The target is a bacterial thiamine pyrophosphate enzyme TPP-binding domain-containing protein.

Target sequence: MVTRFSLLKELSTILPDDVLVVASIANNSGFWAEIMERESNLFHLTMGMCTPTALGLALGLPQRKVVSLDADGNLLLNLGVLGTAANQSPSNLTIIVLDNRNYLGSHKDEPGMPTATGGKMNLEGVARESGIASAHTIQDVKHFREKIEMALSKPGPHFICAKVEALDSDRPPRTKRVPDPRENKYRFAAYIERTEGVQILGSGTGHFG

Starting minibinder: SKRESGIFRQAFAAAKGYAELLKEFATTHEGRLAVLGLTPEELDPAVTEDELAQMVEDYLDDWFDLFDALTEAFSQ

Modelled complex:
Amino acid sequence: MVTRFSLLKELSTILPDDVLVVASIANNSGFWAEIMERESNLFHLTMGMCTPTALGLALGLPQRKVVSLDADGNLLLNLGVLGTAANQSPSNLTIIVLDNRNYLGSHKDEPGMPTATGGKMNLEGVARESGIASAHTIQDVKHFREKIEMALSKPGPHFICAKVEALDSDRPPRTKRVPDPRENKYRFAAYIERTEGVQILGSGTGHFG
Amino acid sequence: SKRESGIFRQAFAAAKGYAELLKEFATTHEGRLAVLGLTPEELDPAVTEDELAQMVEDYLDDWFDLFDALTEAFSQ
Repeated sequence: MVTRFSLLKELSTILPDDVLVVASIANNSGFWAEIMERESNLFHLTMGMCTPTALGLALGLPQRKVVSLDADGNLLLNLGVLGTAANQSPSNLTIIVLDNRNYLGSHKDEPGMPTATGGKMNLEGVARESGIASAHTIQDVKHFREKIEMALSKPGPHFICAKVEALDSDRPPRTKRVPDPRENKYRFAAYIERTEGVQILGSGTGHFG
Repeated sequence: SKRESGIFRQAFAAAKGYAELLKEFATTHEGRLAVLGLTPEELDPAVTEDELAQMVEDYLDDWFDLFDALTEAFSQ
């Protein structure tokens, strides 16, 4: 069984710096912030918000690649987004679900709550039947790399379910802080302004920050 | 193009709509921590429940503001 850390470490070796990464709250944000520091990261997407935010970015910035770094429990809270992504067909979106089959408890000694993907539910199959033709499941680093390379070279949307361990190794090491949510949003917005030539910050209608 | 059609609005509206639902759902201590992605150990014990509720409101309102700003920016 592969670890979330090993997959995200591999991702960091192949993902271009200018790919927008939208990371779900808690473990995905913690691991990604530890591994890959860059201005193109948006962190702390709470329950149900990660993939729809990535979808909006992909549709609004069709010249930029966008990765949703989601978790099974977080995606399940807004599963209908897969149908919306299929219908809108953004060529620049990749949805990666780190599926540990578990809502891990807040304390490492607490038993987690199994997610539906710990039973009969097949997220790849759900994505495909929602209309996402490029849907895949991986369980090791080699296949993960192959699917990410395919996703970077072929038009999306792509859906990759990565089956990962739910042990203590699936908790971020906390040697780096995930950026403050408000600071991160401000810096991400400023990065988009600078690289895309749009105005998001400091407008009279919607000061963000 | 998809940007010119304005279809990104549907995605941001879906995210915003879900965040509004979370405001109404986050009425317990545990629910508030879950929305913020905090463990009990990460929360300053001096924070009152009213202050925690305000933290949830501020956190979700910051997302609303970003989604609105992105929607306006991409509409130009």

All structures and binding effects described here are computed, not measured, and may be mistaken.

## Mutant 1: Phe67→Asn

In the starting binder, our first working design, Phe67 of helix 3 rests on target Met49 and Thr53. With Phe67→Asn in place, predicted binding is weaker. Asn67 finds no lasting contact, probably being too short and polar for this patch. Phe67 stays.

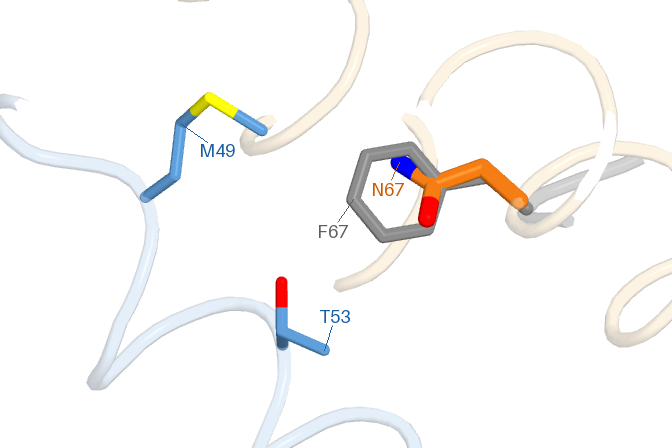
Phe67→Asn beside target Met49 and Thr53, with the old side chain gray, the new one orange and target residues blue. Throughout, dashed lines are the polar contacts of just the one model drawn; some don't hold up in repeat predictions, and the text doesn't count them.

## Mutant 2: Glu72→Arg

Glu72, in helix 3, grazes target Thr205. As far as predicted binding goes, Glu72→Arg is neutral. Arg72 only brushes target Phe208 and Gly209, suggesting a position too peripheral for charge to matter. Glu72 is retained.

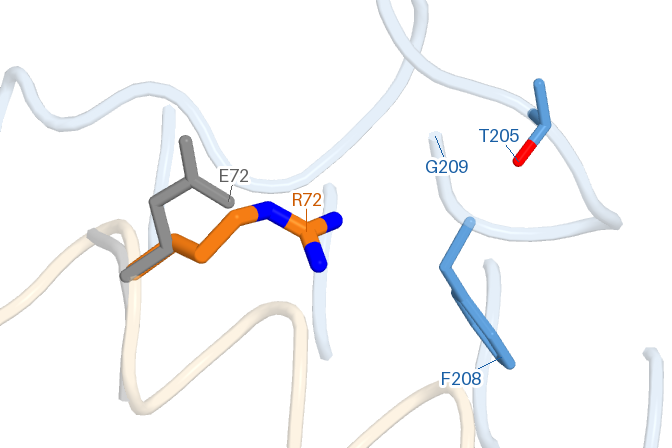
Glu72→Arg near target Thr205, Phe208 and Gly209.

## Mutant 3: Ala14→Met

Ala14, in helix 1, has no consistent contact with the target. With Ala14→Met, modelled binding improves. Met14 reaches target Pro52, Val81 and Thr84, so its long, nonpolar side chain probably fills space that alanine leaves empty. The mutation enters the working design.

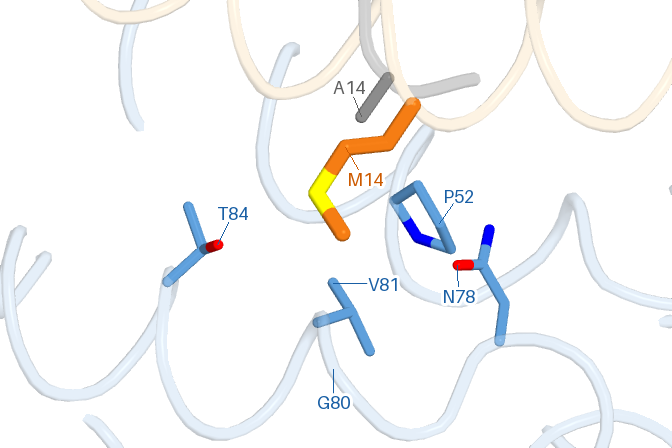
Ala14→Met with target Pro52, Val81 and Thr84.

## Mutant 4: Tyr18→Met

Tyr18, one helical turn along, lies against target Met47, Gly48 and Leu77. With Tyr18→Met in place, binding is predicted to be stronger than for the working design. Met18 touches target Gly48, Leu77 and Asn78, where a flexible chain may fit more easily than a bulky ring. Met18 is carried forward.

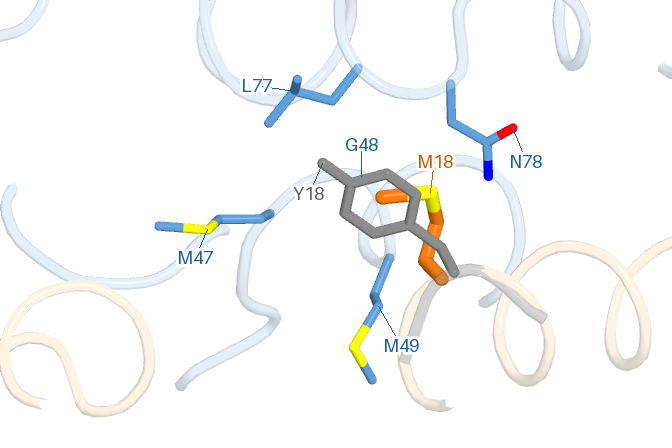
Tyr18→Met with target Met47, Gly48, Leu77 and Asn78.

## Mutant 5: Leu22→Glu

Leu22, in helix 1, contacts target Met47. For computed binding, Leu22→Glu is detrimental. Glu22 still meets that methionine, but a carboxylate is presumably a poor partner for a nonpolar side chain. Leu22 stays.

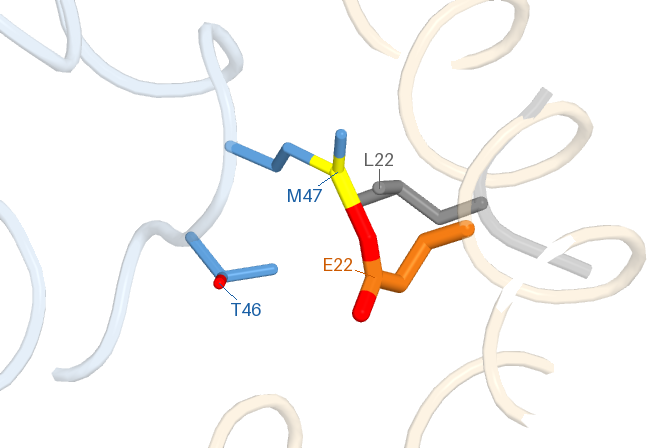
Leu22→Glu beside target Thr46 and Met47.

## Mutant 6: Glu42→Asp

Glu42, in a binder loop, forms a salt bridge with target Arg174. With Glu42→Asp, predicted binding holds steady. The shorter acid preserves the bridge, so length appears to matter little. The working design is unchanged.

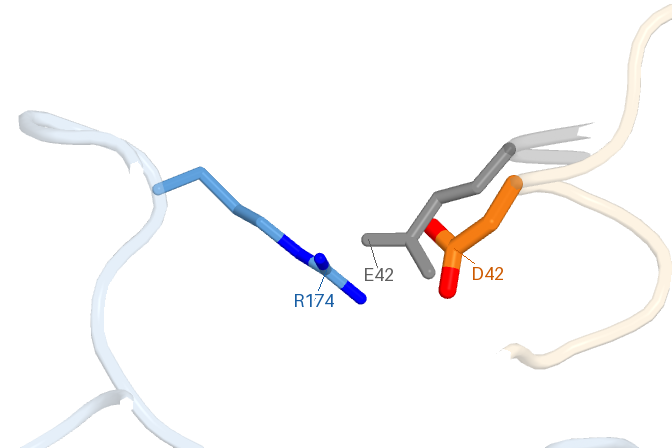
Glu42→Asp with target Arg174.

## Mutant 7: Val35→Ile/Glu42→Asp

Val35, in helix 2, touches target Met47 and hydrogen-bonds through its backbone to target Thr46; binder Glu42 pairs with target Arg174. With both mutations in place, expected binding is about the same as for the working design. Ile35 keeps valine's interactions, while Asp42 now has no stable partner, hinting that the salt bridge is dispensable. Neither mutation is kept.

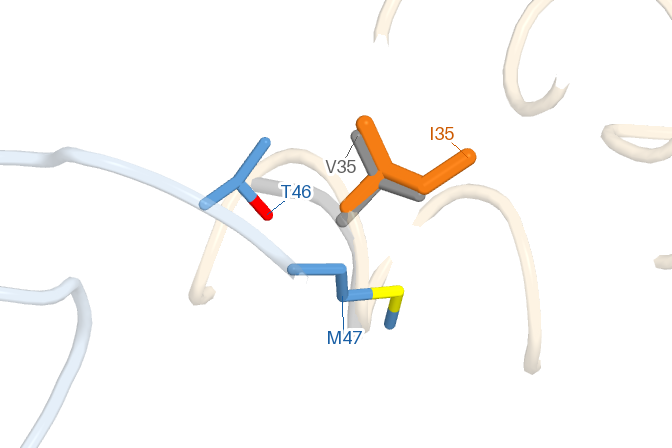
Val35→Ile beside target Thr46 and Met47.

## Mutant 8: Gln10→Ala/Val35→Glu

Gln10, in helix 1, touches target Thr84 and hydrogen-bonds to target Gln88; binder Val35 adjoins target Thr46 and Met47. As far as predicted binding goes, the pair is severely detrimental and is discarded. The binder cannot be placed reliably, so its contacts offer no explanation. Losing glutamine's interactions, putting charge beside the methionine, or both could be responsible.

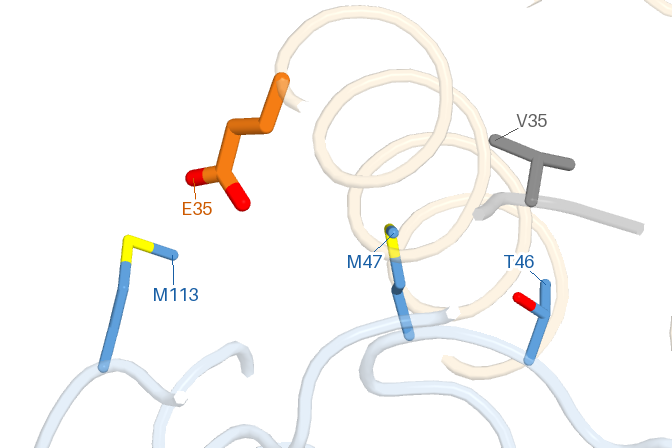
Val35→Glu, overlaid on the working design's pose, near target Thr46, Met47 and Met113.

## Mutant 9: Thr39→Leu

Thr39, in a binder loop, skims target Ser106 and Arg174. With Thr39→Leu, modelled binding is essentially unchanged. Leu39 settles against the serine, which probably offers little nonpolar surface to bury. Thr39 stays.

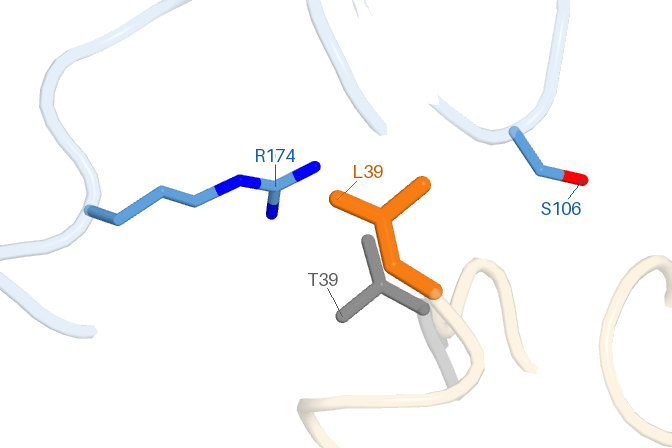
Thr39→Leu near target Ser106 and Arg174.

## Mutant 10: Ile7→Ala/Tyr59→Phe

Ile7, in helix 1, touches target Leu59 and Gln88. Binder Tyr59, in helix 3, meets target Thr46 and Pro181 and hydrogen-bonds to the backbone of target His44. With both mutations in place, predicted binding is stronger than for the working design.

Ala7 keeps the same partners. Phe59 gives up the hydrogen bond but nestles among target Ile25, His44, Thr46 and Pro181. This site may prefer a ring with no hydroxyl to desolvate, although neither mutation can be credited alone. Both are carried forward.

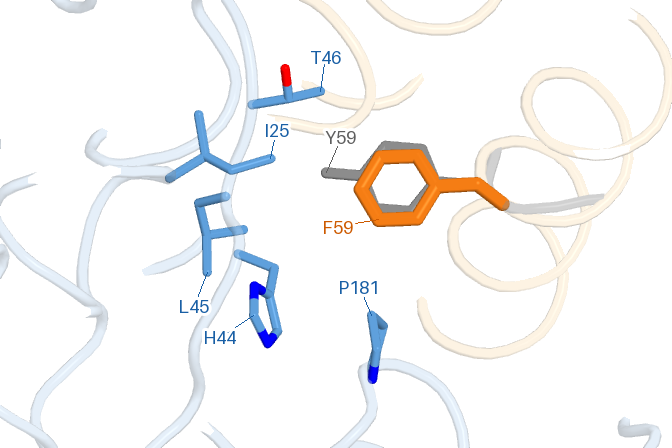
Tyr59→Phe among target Ile25, His44, Thr46 and Pro181.

## Mutant 11: Met18→Lys

Binder Met18 now rests on target Gly48 and Asn78. For computed binding, Met18→Lys is neutral. Lys18 keeps both contacts and adds a hydrogen bond to the backbone of target Leu77. Its flexible chain plausibly stands in for methionine, with the new bond offsetting the cost of partly burying a charge. Met18 is retained.

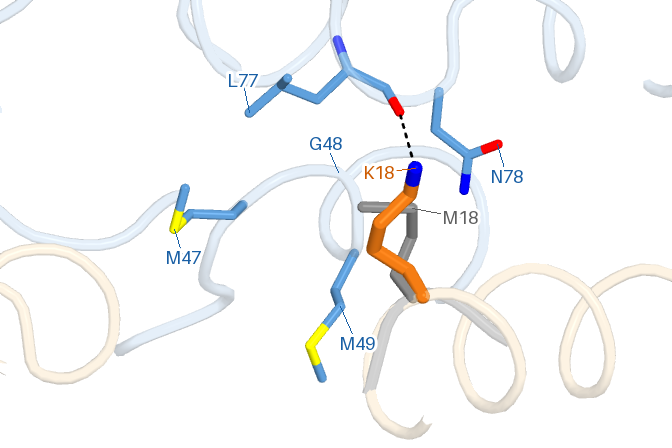
Met18→Lys with target Gly48, Leu77 and Asn78.

## Mutant 12: Ala15→Arg/Asp62→Gln

Ala15, in helix 1, lightly touches target Met49, Pro52 and Thr53. Asp62, in helix 3, forms a salt bridge with target Arg182 and leans on target Lys185. With Ala15→Arg/Asp62→Gln, predicted binding weakens sharply.

Arg15 presses on target Met49, while Gln62 touches target Arg182 without the charge pairing. Crowding by the new arginine and loss of the bridge are both plausible causes, and this mutant cannot separate them. Both mutations are dropped.

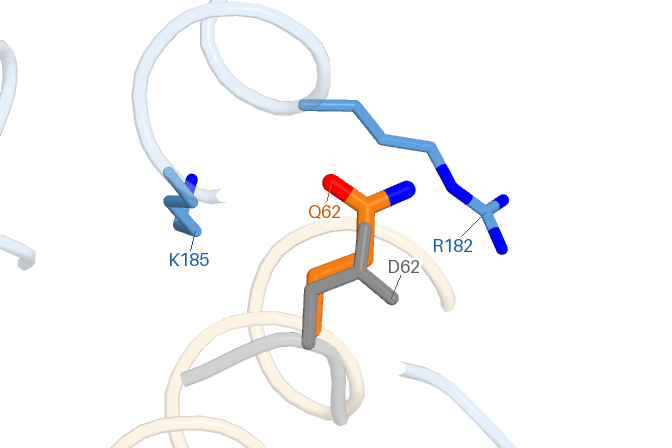
Asp62→Gln beside target Arg182 and Lys185.

## Mutant 13: Thr39→Tyr/Pro40→Leu

In the binder loop, Thr39 skims target Ser106 and Arg174, and Pro40 sits on target Ser106 and His107. With both mutations in place, modelled binding roughly matches the working design. Tyr39 stretches along target Leu104 to Lys108, and Leu40 adds a backbone hydrogen bond with target Ser106. The broader contact brings no evident advantage, perhaps because these loops are mobile. Neither mutation is adopted.

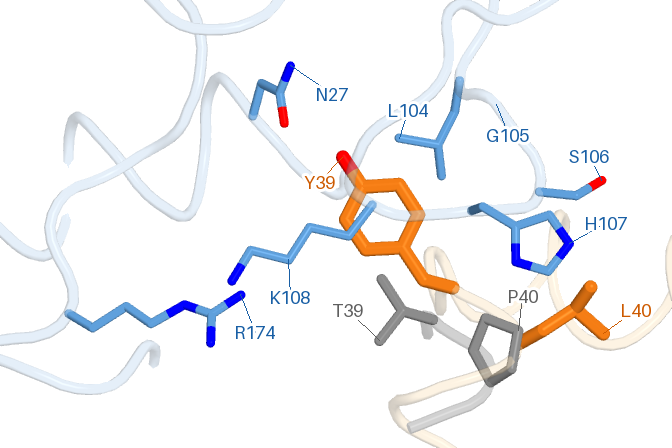
Thr39→Tyr/Pro40→Leu alongside target Leu104 to Lys108.

## Mutant 14: Glu24→Lys/Pro40→Glu

Glu24, in helix 1, has no regular target partner, whereas binder Pro40 touches target Ser106 and His107. As far as predicted binding goes, the pair is neutral. Lys24 remains unengaged; Glu40 touches the histidine and forms a backbone hydrogen bond with the serine. Both positions seem tolerant, and the working design stands.

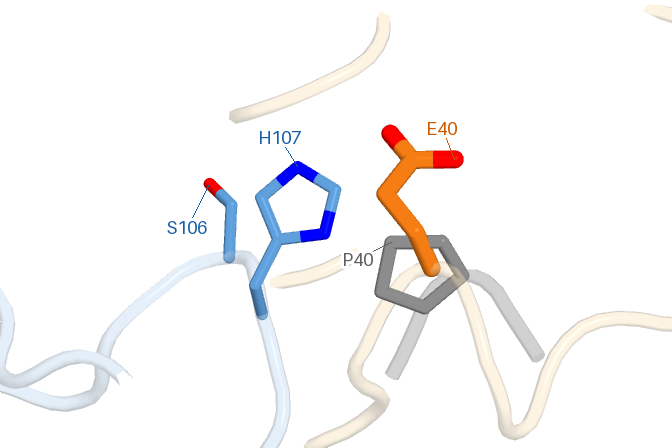
Pro40→Glu beside target Ser106 and His107.

## Mutant 15: Met18→Val/Leu70→Ile

Binder Met18 contacts target Gly48 and Asn78, and Leu70, in helix 3, contacts target Leu57 and Ile200. With Met18→Val/Leu70→Ile, computed binding holds steady. Val18 meets target Gly48, Met49 and Leu77, while Ile70 retains only target Ile200. The nonpolar packing appears to rearrange without net gain, and neither mutation is kept.

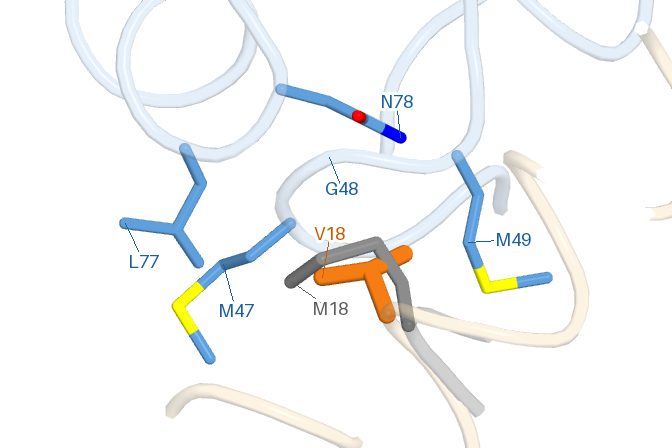
Met18→Val with target Gly48, Met49, Leu77 and Asn78.

## Mutant 16: Leu70→Phe

Binder Leu70, lying against target Leu57 and Ile200, now changes alone. With Leu70→Phe in place, predicted binding is about the same as for the working design. Phe70 keeps both partners and reaches target Phe188, suggesting that the site has room for a ring but no need of one. Leu70 stays.

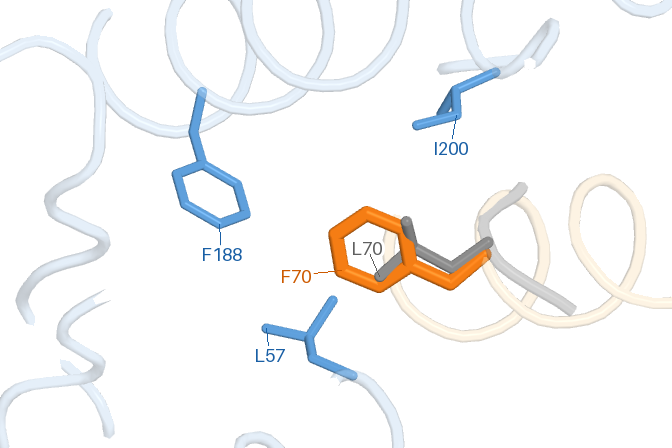
Leu70→Phe among target Leu57, Phe188 and Ile200.

## What the target favors

The best design in the series carries Ile7→Ala/Ala14→Met/Tyr18→Met/Tyr59→Phe. Its interface is modelled with confidence, and it is predicted to bind far better than the starting binder.

Final sequence: SKRESGAFRQAFAMAKGMAELLKEFATTHEGRLAVLGLTPEELDPAVTEDELAQMVEDFLDDWFDLFDALTEAFSQ

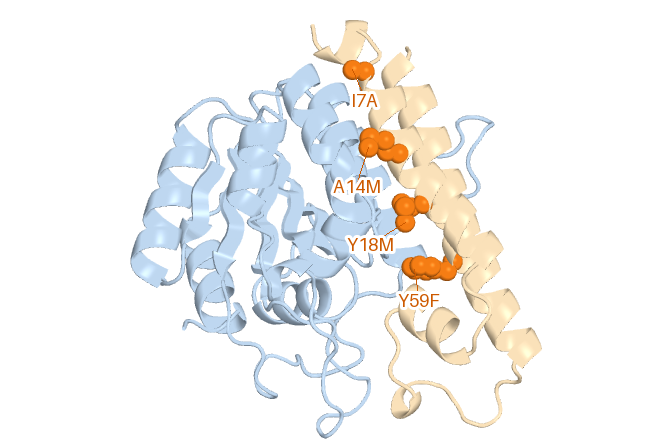
The final complex, with the target pale blue, the binder pale orange and side chains that differ from the start as orange spheres.

The predictions favor a largely nonpolar face built from binder helices 1 and 3. On helix 1, they favor a long hydrophobic side chain at position 14, reaching target Pro52, Val81 and Thr84, and leucine over glutamate at 22. Position 18 does better with methionine than tyrosine, though lysine also serves, as does valine in a double mutant. Alanine at 7 and phenylalanine at 59 are supported as a pair.

On helix 3, the predictions favor keeping the ring of Phe67 against target Met49 and Thr53, while position 70 accepts several hydrophobic shapes. Binder Phe8, Trp63, Leu66 and Phe74 also line the modelled interface, but their preferences are untested.

The changes to avoid are polar replacements at binder positions 22 and 67. It is also prudent to preserve Gln10, a small residue at 15, a nonpolar one at 35, and the Asp62 salt bridge to target Arg182, although that evidence comes only from paired mutations. Extra loop contacts at binder positions 39 and 40, and charge reversals at 24 and 72, offer no predicted gain.